Side-chain replacements in a minibinder against an anti-sigma factor antagonist

The site on this Streptosporangiaceae anti-sigma factor antagonist is largely helical and mixes nonpolar side chains with hydroxyl groups and charges. A binder must cover the former while offering partners to the polar groups it shields from water. All structures and effects here come from computation, not experiment.

Target sequence: MAELHISTEPITSDAGDGGSSGSLGVVTVRGTLDFITHEAASELFDKAFAQYGPHLVMDLLGLDFLDSRATGLLVSCWKRALDEGGWLALVAVEKGAARALWITGLASHVPVFPTVEAALAAAPPRAPQ

Starting sequence of the 76-residue binder: SVKEIIKKLEKIVKELKEEGEDSLAYILLDFVEEAEGYEKGEKPINKDIFDFYEFIAEERGMEDLEEVVEEFEKLQ

Backbone model:
């Protein structure tokens, strides 16, 4: 039950200079994100920010469970993206494991999309950092 | 004190239930559990928890919750 899988993939072409952080990262989260897996998730999100930030799409469609601590981690990620002049979007559905996004009002502030494709279509087209 | 913070949180949870905000009250019960764990010396409070409940307080206009979060952060 404490299984967590997180992978990160760049979306925009970074054909410019190496080491540029102007790309957008898609972070895919599957399994359980709770107090047991929270620290591992936090470390992986930090790495995604370092590699691709501050422009991230977090795909939560594969989540089986999300608790209050992990929802707080998402809030912290969103605030970090804003602080760094970037953009963060979530991919989730209201009837899924991430319903807390709507209960807390987070879905009214963080862009939430039903698919990764929709999130990428809404991403700032030219906001490299 | 942490005990006073727990009492304030429990009052907020009760008020939310009386207002029909059961789902939000349930989410705040997780904060009560965090505070109880801290009081017993079992674990420090994760910073993400303070960020989360501060966000809720601002989003829902809950000045009492905002004050509790601020008081709790100062005790750490």
């Amino acid at each position: 039950m404490a299984e967590l899988h997180i992978s990160t993939e760049p979306i925009t072409s970074d054909a410019g200079d190496g080491g540029s952080s102007g790309s957008l990262g898609v972070v895919t989260v599957r399994g359980t994100l709770d107090f047991i897996t929270h620290e591992a998730a936090s470390e992986l999100f930090d790495k995604a920010f370092a590699q691709y930030g501050p422009h991230l799409v977090m795909d939560l469609l594969g989540l089986d469970f999300l608790d209050s601590r992990a929802t707080g981690l998402l809030v912290s990620c969103w605030k970090r993206a804003l602080d760094e002049g970037g953009w963060l979007a979530l991919v989730a559905v209201e009837k899924g494991a991430a319903r807390a996004l709507w209960i807390t009002g987070l879905a009214s502030h963080v862009p939430v999309f039903p698919t990764v494709e929709a999130a990428l279509a809404a991403a700032p087209p030219r906001a490299p950092q | 004190s942490v005990k006073e913070i727990i009492k304030k949180l429990e009052k907020i949870v009760k008020e939310l239930k009386e207002e029909g905000e059961d789902s939000l009250a349930y989410i705040l019960l997780d904060f009560v559990e965090e505070a109880e764990g801290y009081e017993k010396g079992e674990k420090p409070i994760n910073k993400d928890i303070f960020d989360f409940y501060e966000f809720i307080a601002e989003e829902r206009g809950m000045e009492d919750l905002e004050e509790v979060v601020e008081e709790f952060e100062k005790l750490q």

Each variant is built from and compared with the template, the best design so far. Replacements are always in the binder.

The first variant combines E34->R, K43->R and E59->D. E34 forms a salt bridge with target R69, K43 lies near that same positive charge, and E59 hydrogen-bonds to target H109. Computed binding falls sharply, and the template stays. No reliable pose emerges, but placing two arginines near R69 plausibly causes repulsion.

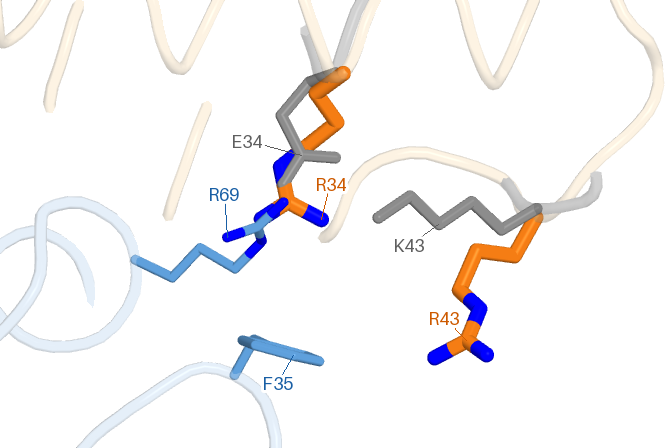
E34->R and K43->R overlaid on the template's pose near target F35 and R69, with old side chains gray, new ones orange and target residues blue. These views use one predicted model apiece and draw its polar contacts as dashes; the discussion ignores those that don't recur across predictions.

I27->Y and N46->Q alter an isoleucine resting on target I103 and a loop residue that grazes target H38. The pair is predicted to diminish binding and is dropped. The pose is uncertain, so crowding by the tyrosine is only a conjecture.

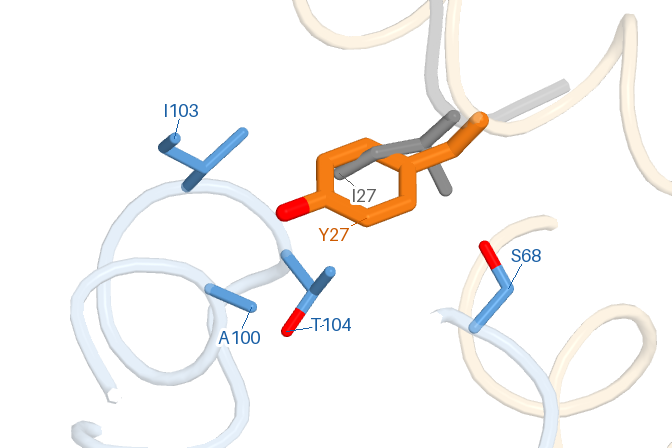
I27->Y with target S68, A100, I103 and T104.

D51->E, F52->H and R60->Q all fall in helix 3. D51 hydrogen-bonds to target S76, F52 covers target S68, T71, G72 and T104, and R60 bonds to the target backbone at I103. Computed binding is essentially unchanged, and the template is retained. H52 keeps the same neighbors, E51 reaches target K79, and Q60 loses the backbone bond, so gains and losses may cancel.

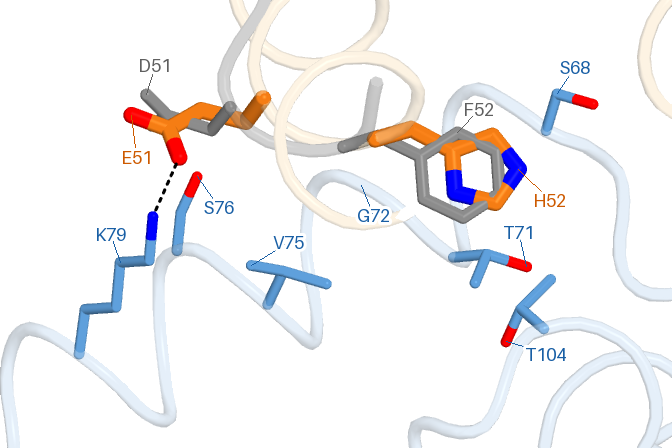
F52->H and D51->E with target S68, T71, G72, S76, K79 and T104.

In the variant with S23->E and K43->Q, the outgoing serine touches target I103 and the lysine sits near target R69. Computed binding goes up, and this becomes the template. E23 adds a salt bridge to target R99 while still touching I103, and neutral Q43 only brushes R69. Both probably improve the charge match with these arginines.

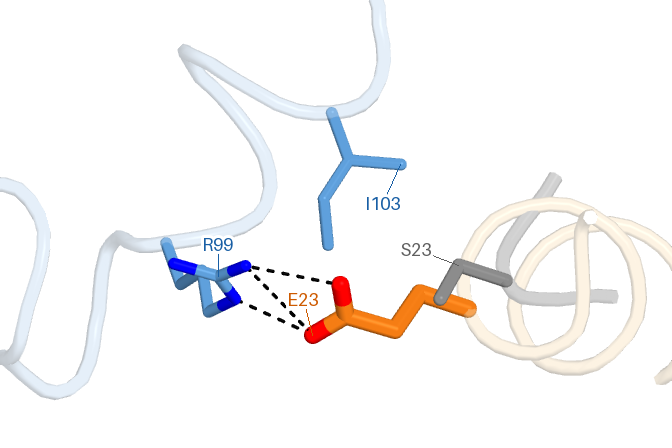
S23->E with target R99 and I103.

F52->L and R60->K revisit the ring over target S68, T71, G72 and T104 and the donor to the target's I103 backbone. Together they are predicted to boost binding greatly, and both are carried forward. L52 touches only S68 and T71, K60 keeps the backbone bond and leans on T104, and binder D51 now pairs with target K79. The smaller side chains may let helix 3 settle better, although neither is tested alone.

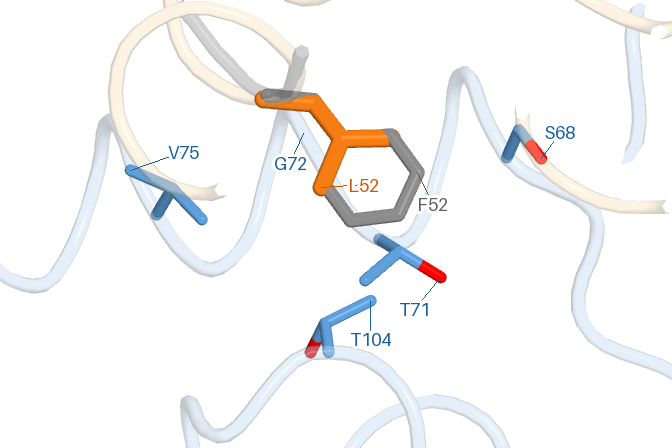
F52->L with target S68, T71, G72, V75 and T104.

The next variant carries D30->H, D48->S and K60->I. D30 hydrogen-bonds to target S68, D48 to target H38 and S76, and K60 to the target's I103 backbone. Computed binding drops steeply, leaving the template in place. H30 preserves its bond, but S48 loses S76 and L73 of the target, I60 makes no lasting contact, and the bridge from binder D51 to K79 disappears. These polar losses are the likely cause.

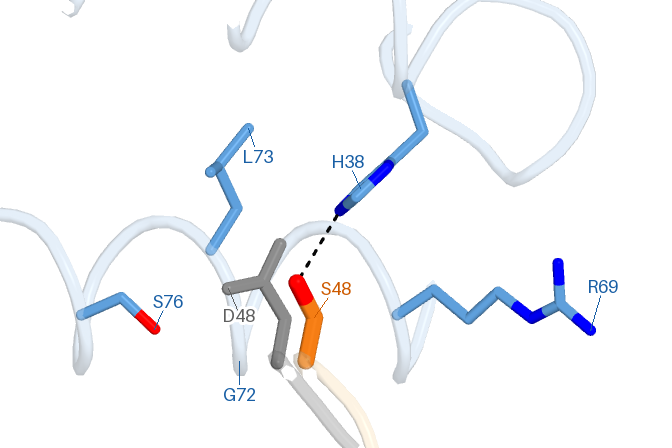
D48->S with target H38, R69, G72, L73 and S76.

D51->H and F55->W replace the partner of target S76 and K79 and a ring lying against target W78, G105, L106 and H109. A large decrease in binding is predicted, and neither is kept. H51 holds S76 without the salt bridge, while W55 trades W78 for target T104. The lost charge pair or a poorly fitting indole could be responsible.

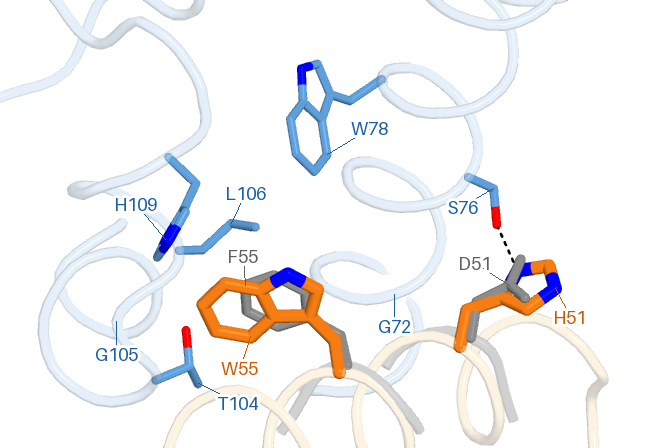
F55->W and D51->H with target S76, W78, T104, G105, L106 and H109.

I27->E, N46->H and I56->V change residues that touch target I103, R69 and T104, respectively. This set is predicted to boost binding and becomes the template. E27 hydrogen-bonds to target S68, H46 spans target H38 and R69, and V56 stays on T104. Binder D30 also gains a bond to the S68 backbone. Better pairing around S68 may outweigh the loss of the bridge from binder D51 to target K79.

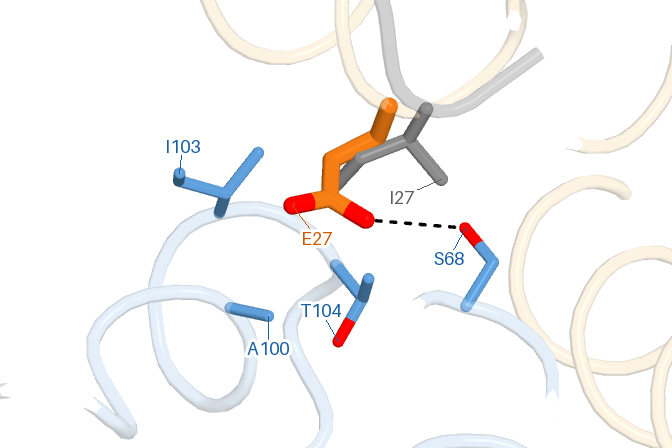
I27->E with target S68, A100, I103 and T104.

With L24->F and E34->N, the residues exchanged are a leucine against target I103 and the acid paired with target R69. Computed binding goes down markedly, so the template stands. F24 still meets I103, whereas N34 has no stable partner. Losing the salt bridge is the simplest explanation, though the added bulk at 24 may contribute.

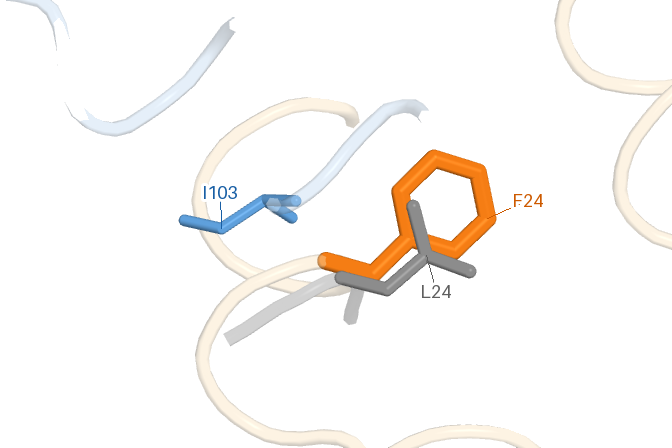
L24->F beside target I103.

D48->Q and E59->Q turn two acids into amides. D48 hydrogen-bonds to target H38 and S76, and E59 to target H109. The variant is predicted to diminish binding severely and is discarded. It cannot be placed with confidence, so the idea that glutamine is too long or too neutral for position 48 remains tentative.

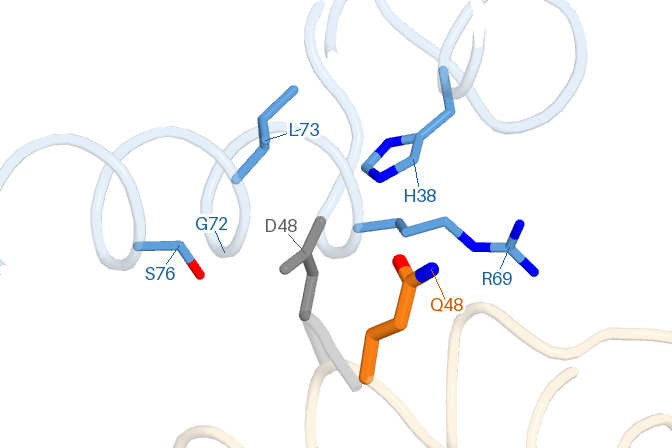
D48->Q overlaid on the template's pose, with target H38, R69, G72, L73 and S76.

Another variant joins D48->S, Y53->K and F55->I. D48 links target H38 and S76, Y53 hydrogen-bonds to target S68, and F55 fills the patch around target W78 and L106. Computed binding is far weaker, and the template is unchanged. No dependable pose results, perhaps because several footholds of helix 3 are altered at once.

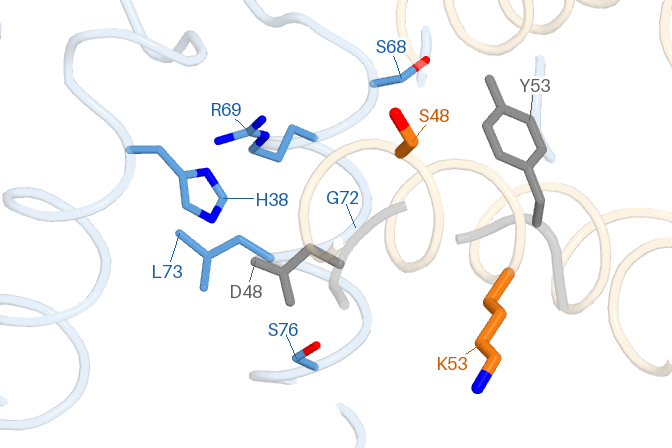
D48->S and Y53->K overlaid on the template's pose, with target H38, S68, R69, G72, L73 and S76.

D30->E, I49->T, D51->E and E59->D are made together. D30 bonds to target S68, I49 rests on target S68 and R69, D51 bonds to target S76, and E59 to target H109. Computed binding rises, and all four enter the template. The longer E51 reaches target K79 and lies along V75 and S76, while binder H46 gains a bond to target E39. E30 and D59 keep their partners. The gains plausibly offset T49's slighter contact and E30's closeness to the negative charge of target D67.

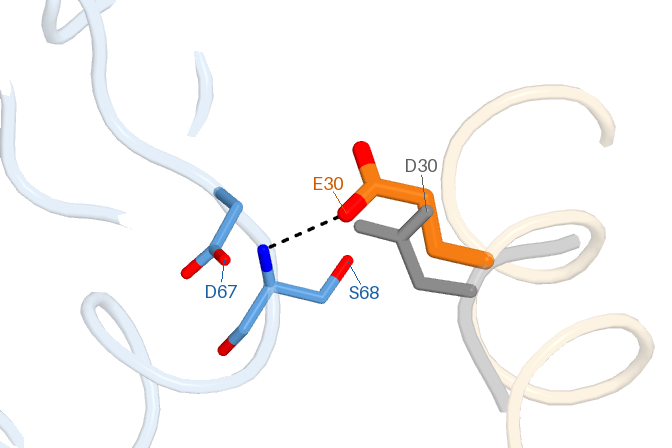
D30->E with target D67 and S68.

E27->K, E34->R, L52->V and D59->S remove three acids and shorten a leucine. The acids engage target S68, R69 and H109, respectively, and L52 touches target S68, T71 and T104. The combination is predicted to diminish binding substantially and is set aside. All three acids' bonds vanish, V52 misses T104, and binder E30 loosens its hold on S68. The damage is probably shared, with added positive charge ill suited to a site bearing R69.

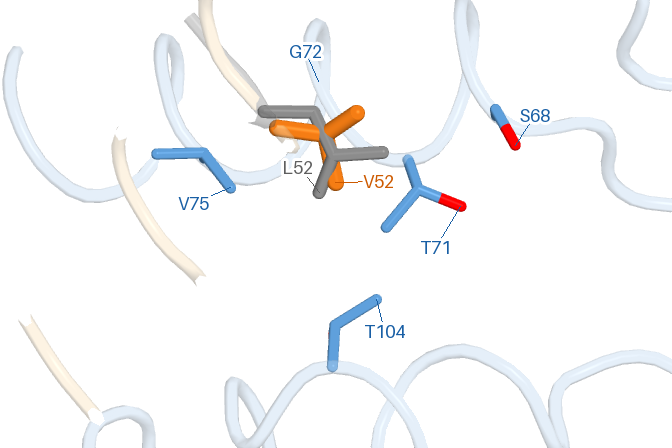
L52->V with target S68, T71, G72, V75 and T104.

Y53->Q, V56->L and D59->N affect contacts with target S68, T104 and H109, in that order. Here computed binding declines strongly, and the template is kept. Without a trustworthy pose, the effects of the lost ring, added bulk and lost charge cannot be separated.

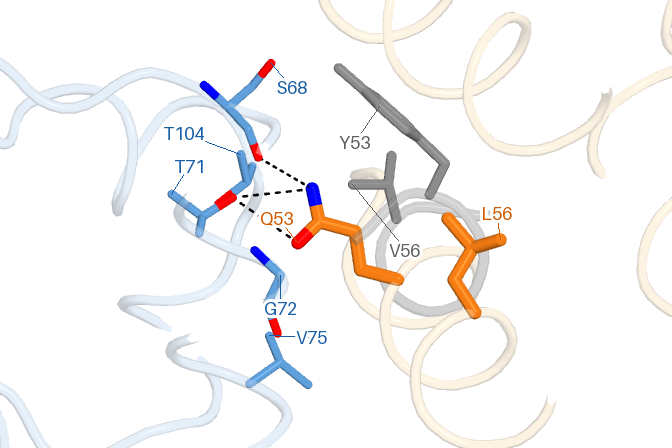
Y53->Q and V56->L with target S68, T71, G72, V75 and T104.

E27->Q and E30->Q neutralize two acids that hydrogen-bond to target S68, with E30 also near target D67. Predicted binding holds about level, and the template keeps its glutamates. The bonds to the S68 side chain go, but Q30 retains the backbone bond and no longer repels D67. These effects may balance, and charge appears dispensable at this pair of positions.

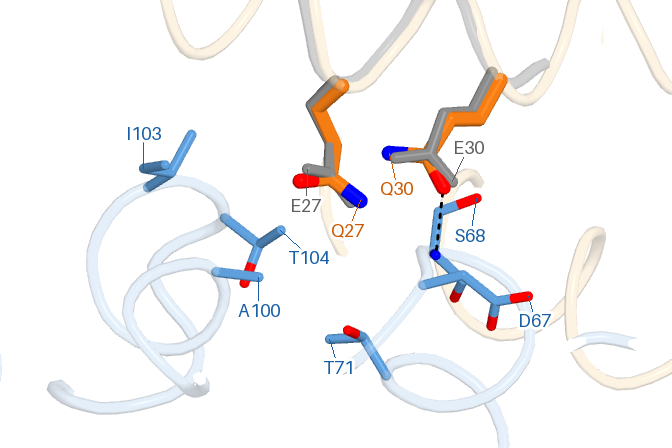
E27->Q and E30->Q with target D67, S68, T71, A100, I103 and T104.

E23->I and D59->Q replace the acids that engage target R99 and H109. Computed binding goes down, and the pair is not adopted. Q59 still hydrogen-bonds to H109, while I23 touches target I103 but loses R99. The missing salt bridge is the likelier cause.

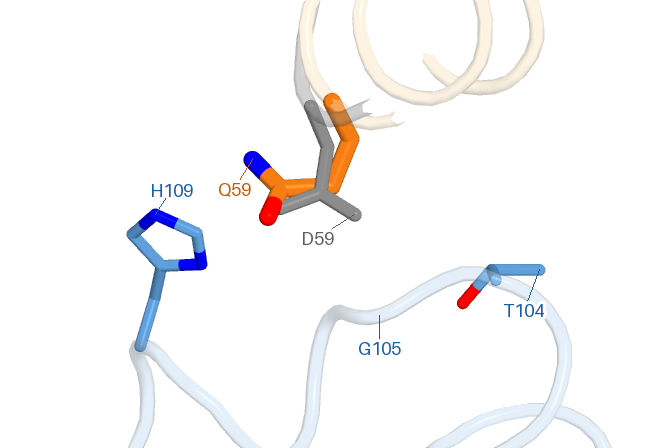
D59->Q with target T104, G105 and H109.

D48->E and F55->L modify the hydrogen-bond partner of target H38 and S76 and the ring over target V75, W78, G105, L106 and H109. They are predicted to diminish binding, and the template remains. E48 keeps the charge yet makes neither hydrogen bond, and L55 no longer reaches W78 or G105. Precise length and shape seem to matter at these positions.

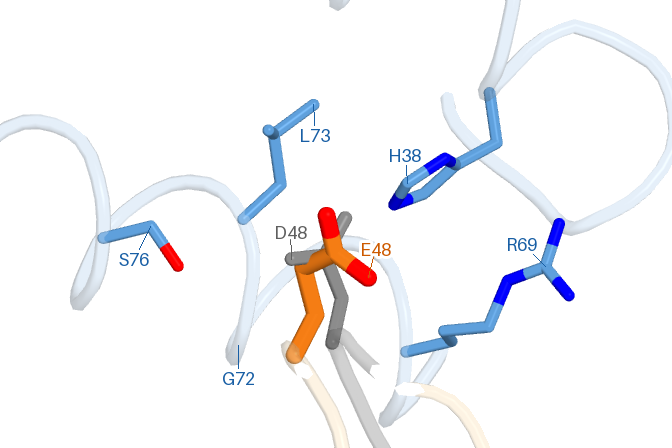
D48->E with target H38, R69, G72, L73 and S76.

E23->D and L52->E shorten the partner of target R99 and put a charge where leucine meets target S68, T71 and T104. Predicted binding decreases, and neither is carried forward. D23 maintains the salt bridge. E52 bonds to S68 but leaves T104, and binder E30 loses a bond to S68. Partly burying a carboxylate that competes for this serine may cost more than it returns.

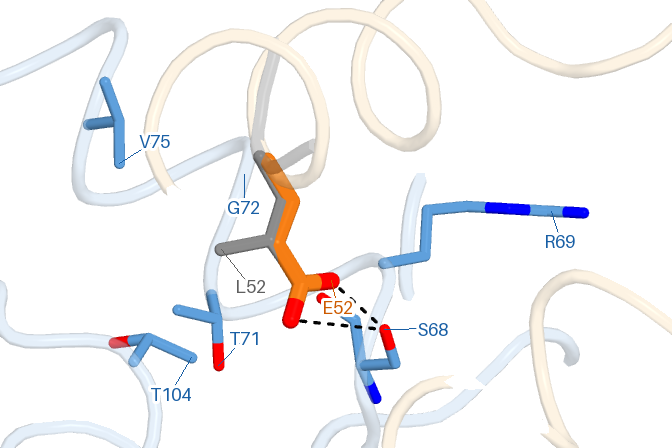
L52->E with target S68, R69, T71, G72, V75 and T104.

The best design overall is the template established by D30->E, I49->T, D51->E and E59->D. Its modelled interface is confident, and it is predicted to bind far better than the starting design.

Final sequence: SVKEIIKKLEKIVKELKEEGEDELAYELLEFVEEAEGYEKGEQPIHKDTFELYEFVAEDKGMEDLEEVVEEFEKLQ

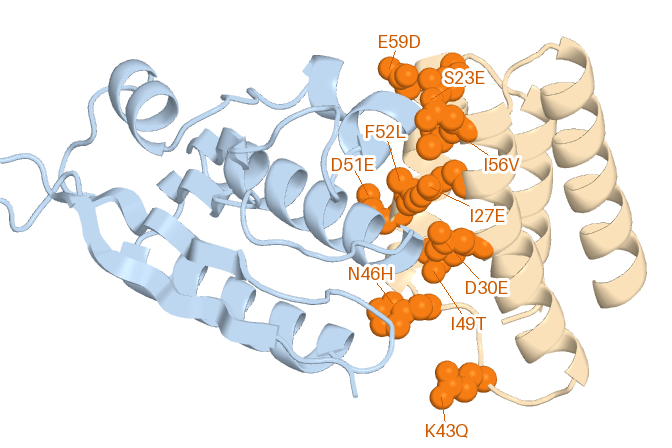
The final complex, with the target pale blue, the binder pale orange and side chains that differ from the start shown as orange spheres.

Because replacements always come in groups, preferences at single positions are inferences. The predictions favor acids facing the target's positive charges: binder position 23 for R99, 34 for R69 and 51 for K79. They favor aspartate at 48, bridging target H38 and S76, since serine, glutamine and glutamate all appear only in variants with lower computed binding. Around target S68 they favor Y53 and polar side chains at 27 and 30, where glutamine serves about as well as glutamate. Binder H46 meets target H38 and E39, either acid at 59 can bond to target H109, and K60 donates a hydrogen bond to the target's I103 backbone.

For nonpolar contact, the predictions favor leucine at 24 on target I103, leucine at 52 and valine at 56 near target T104, and phenylalanine at 55 on the patch around target W78 and L106. They disfavor positive charge near target R69, loss of the salt bridges, a carboxylate at 52, and either a larger ring or an aliphatic side chain at 55.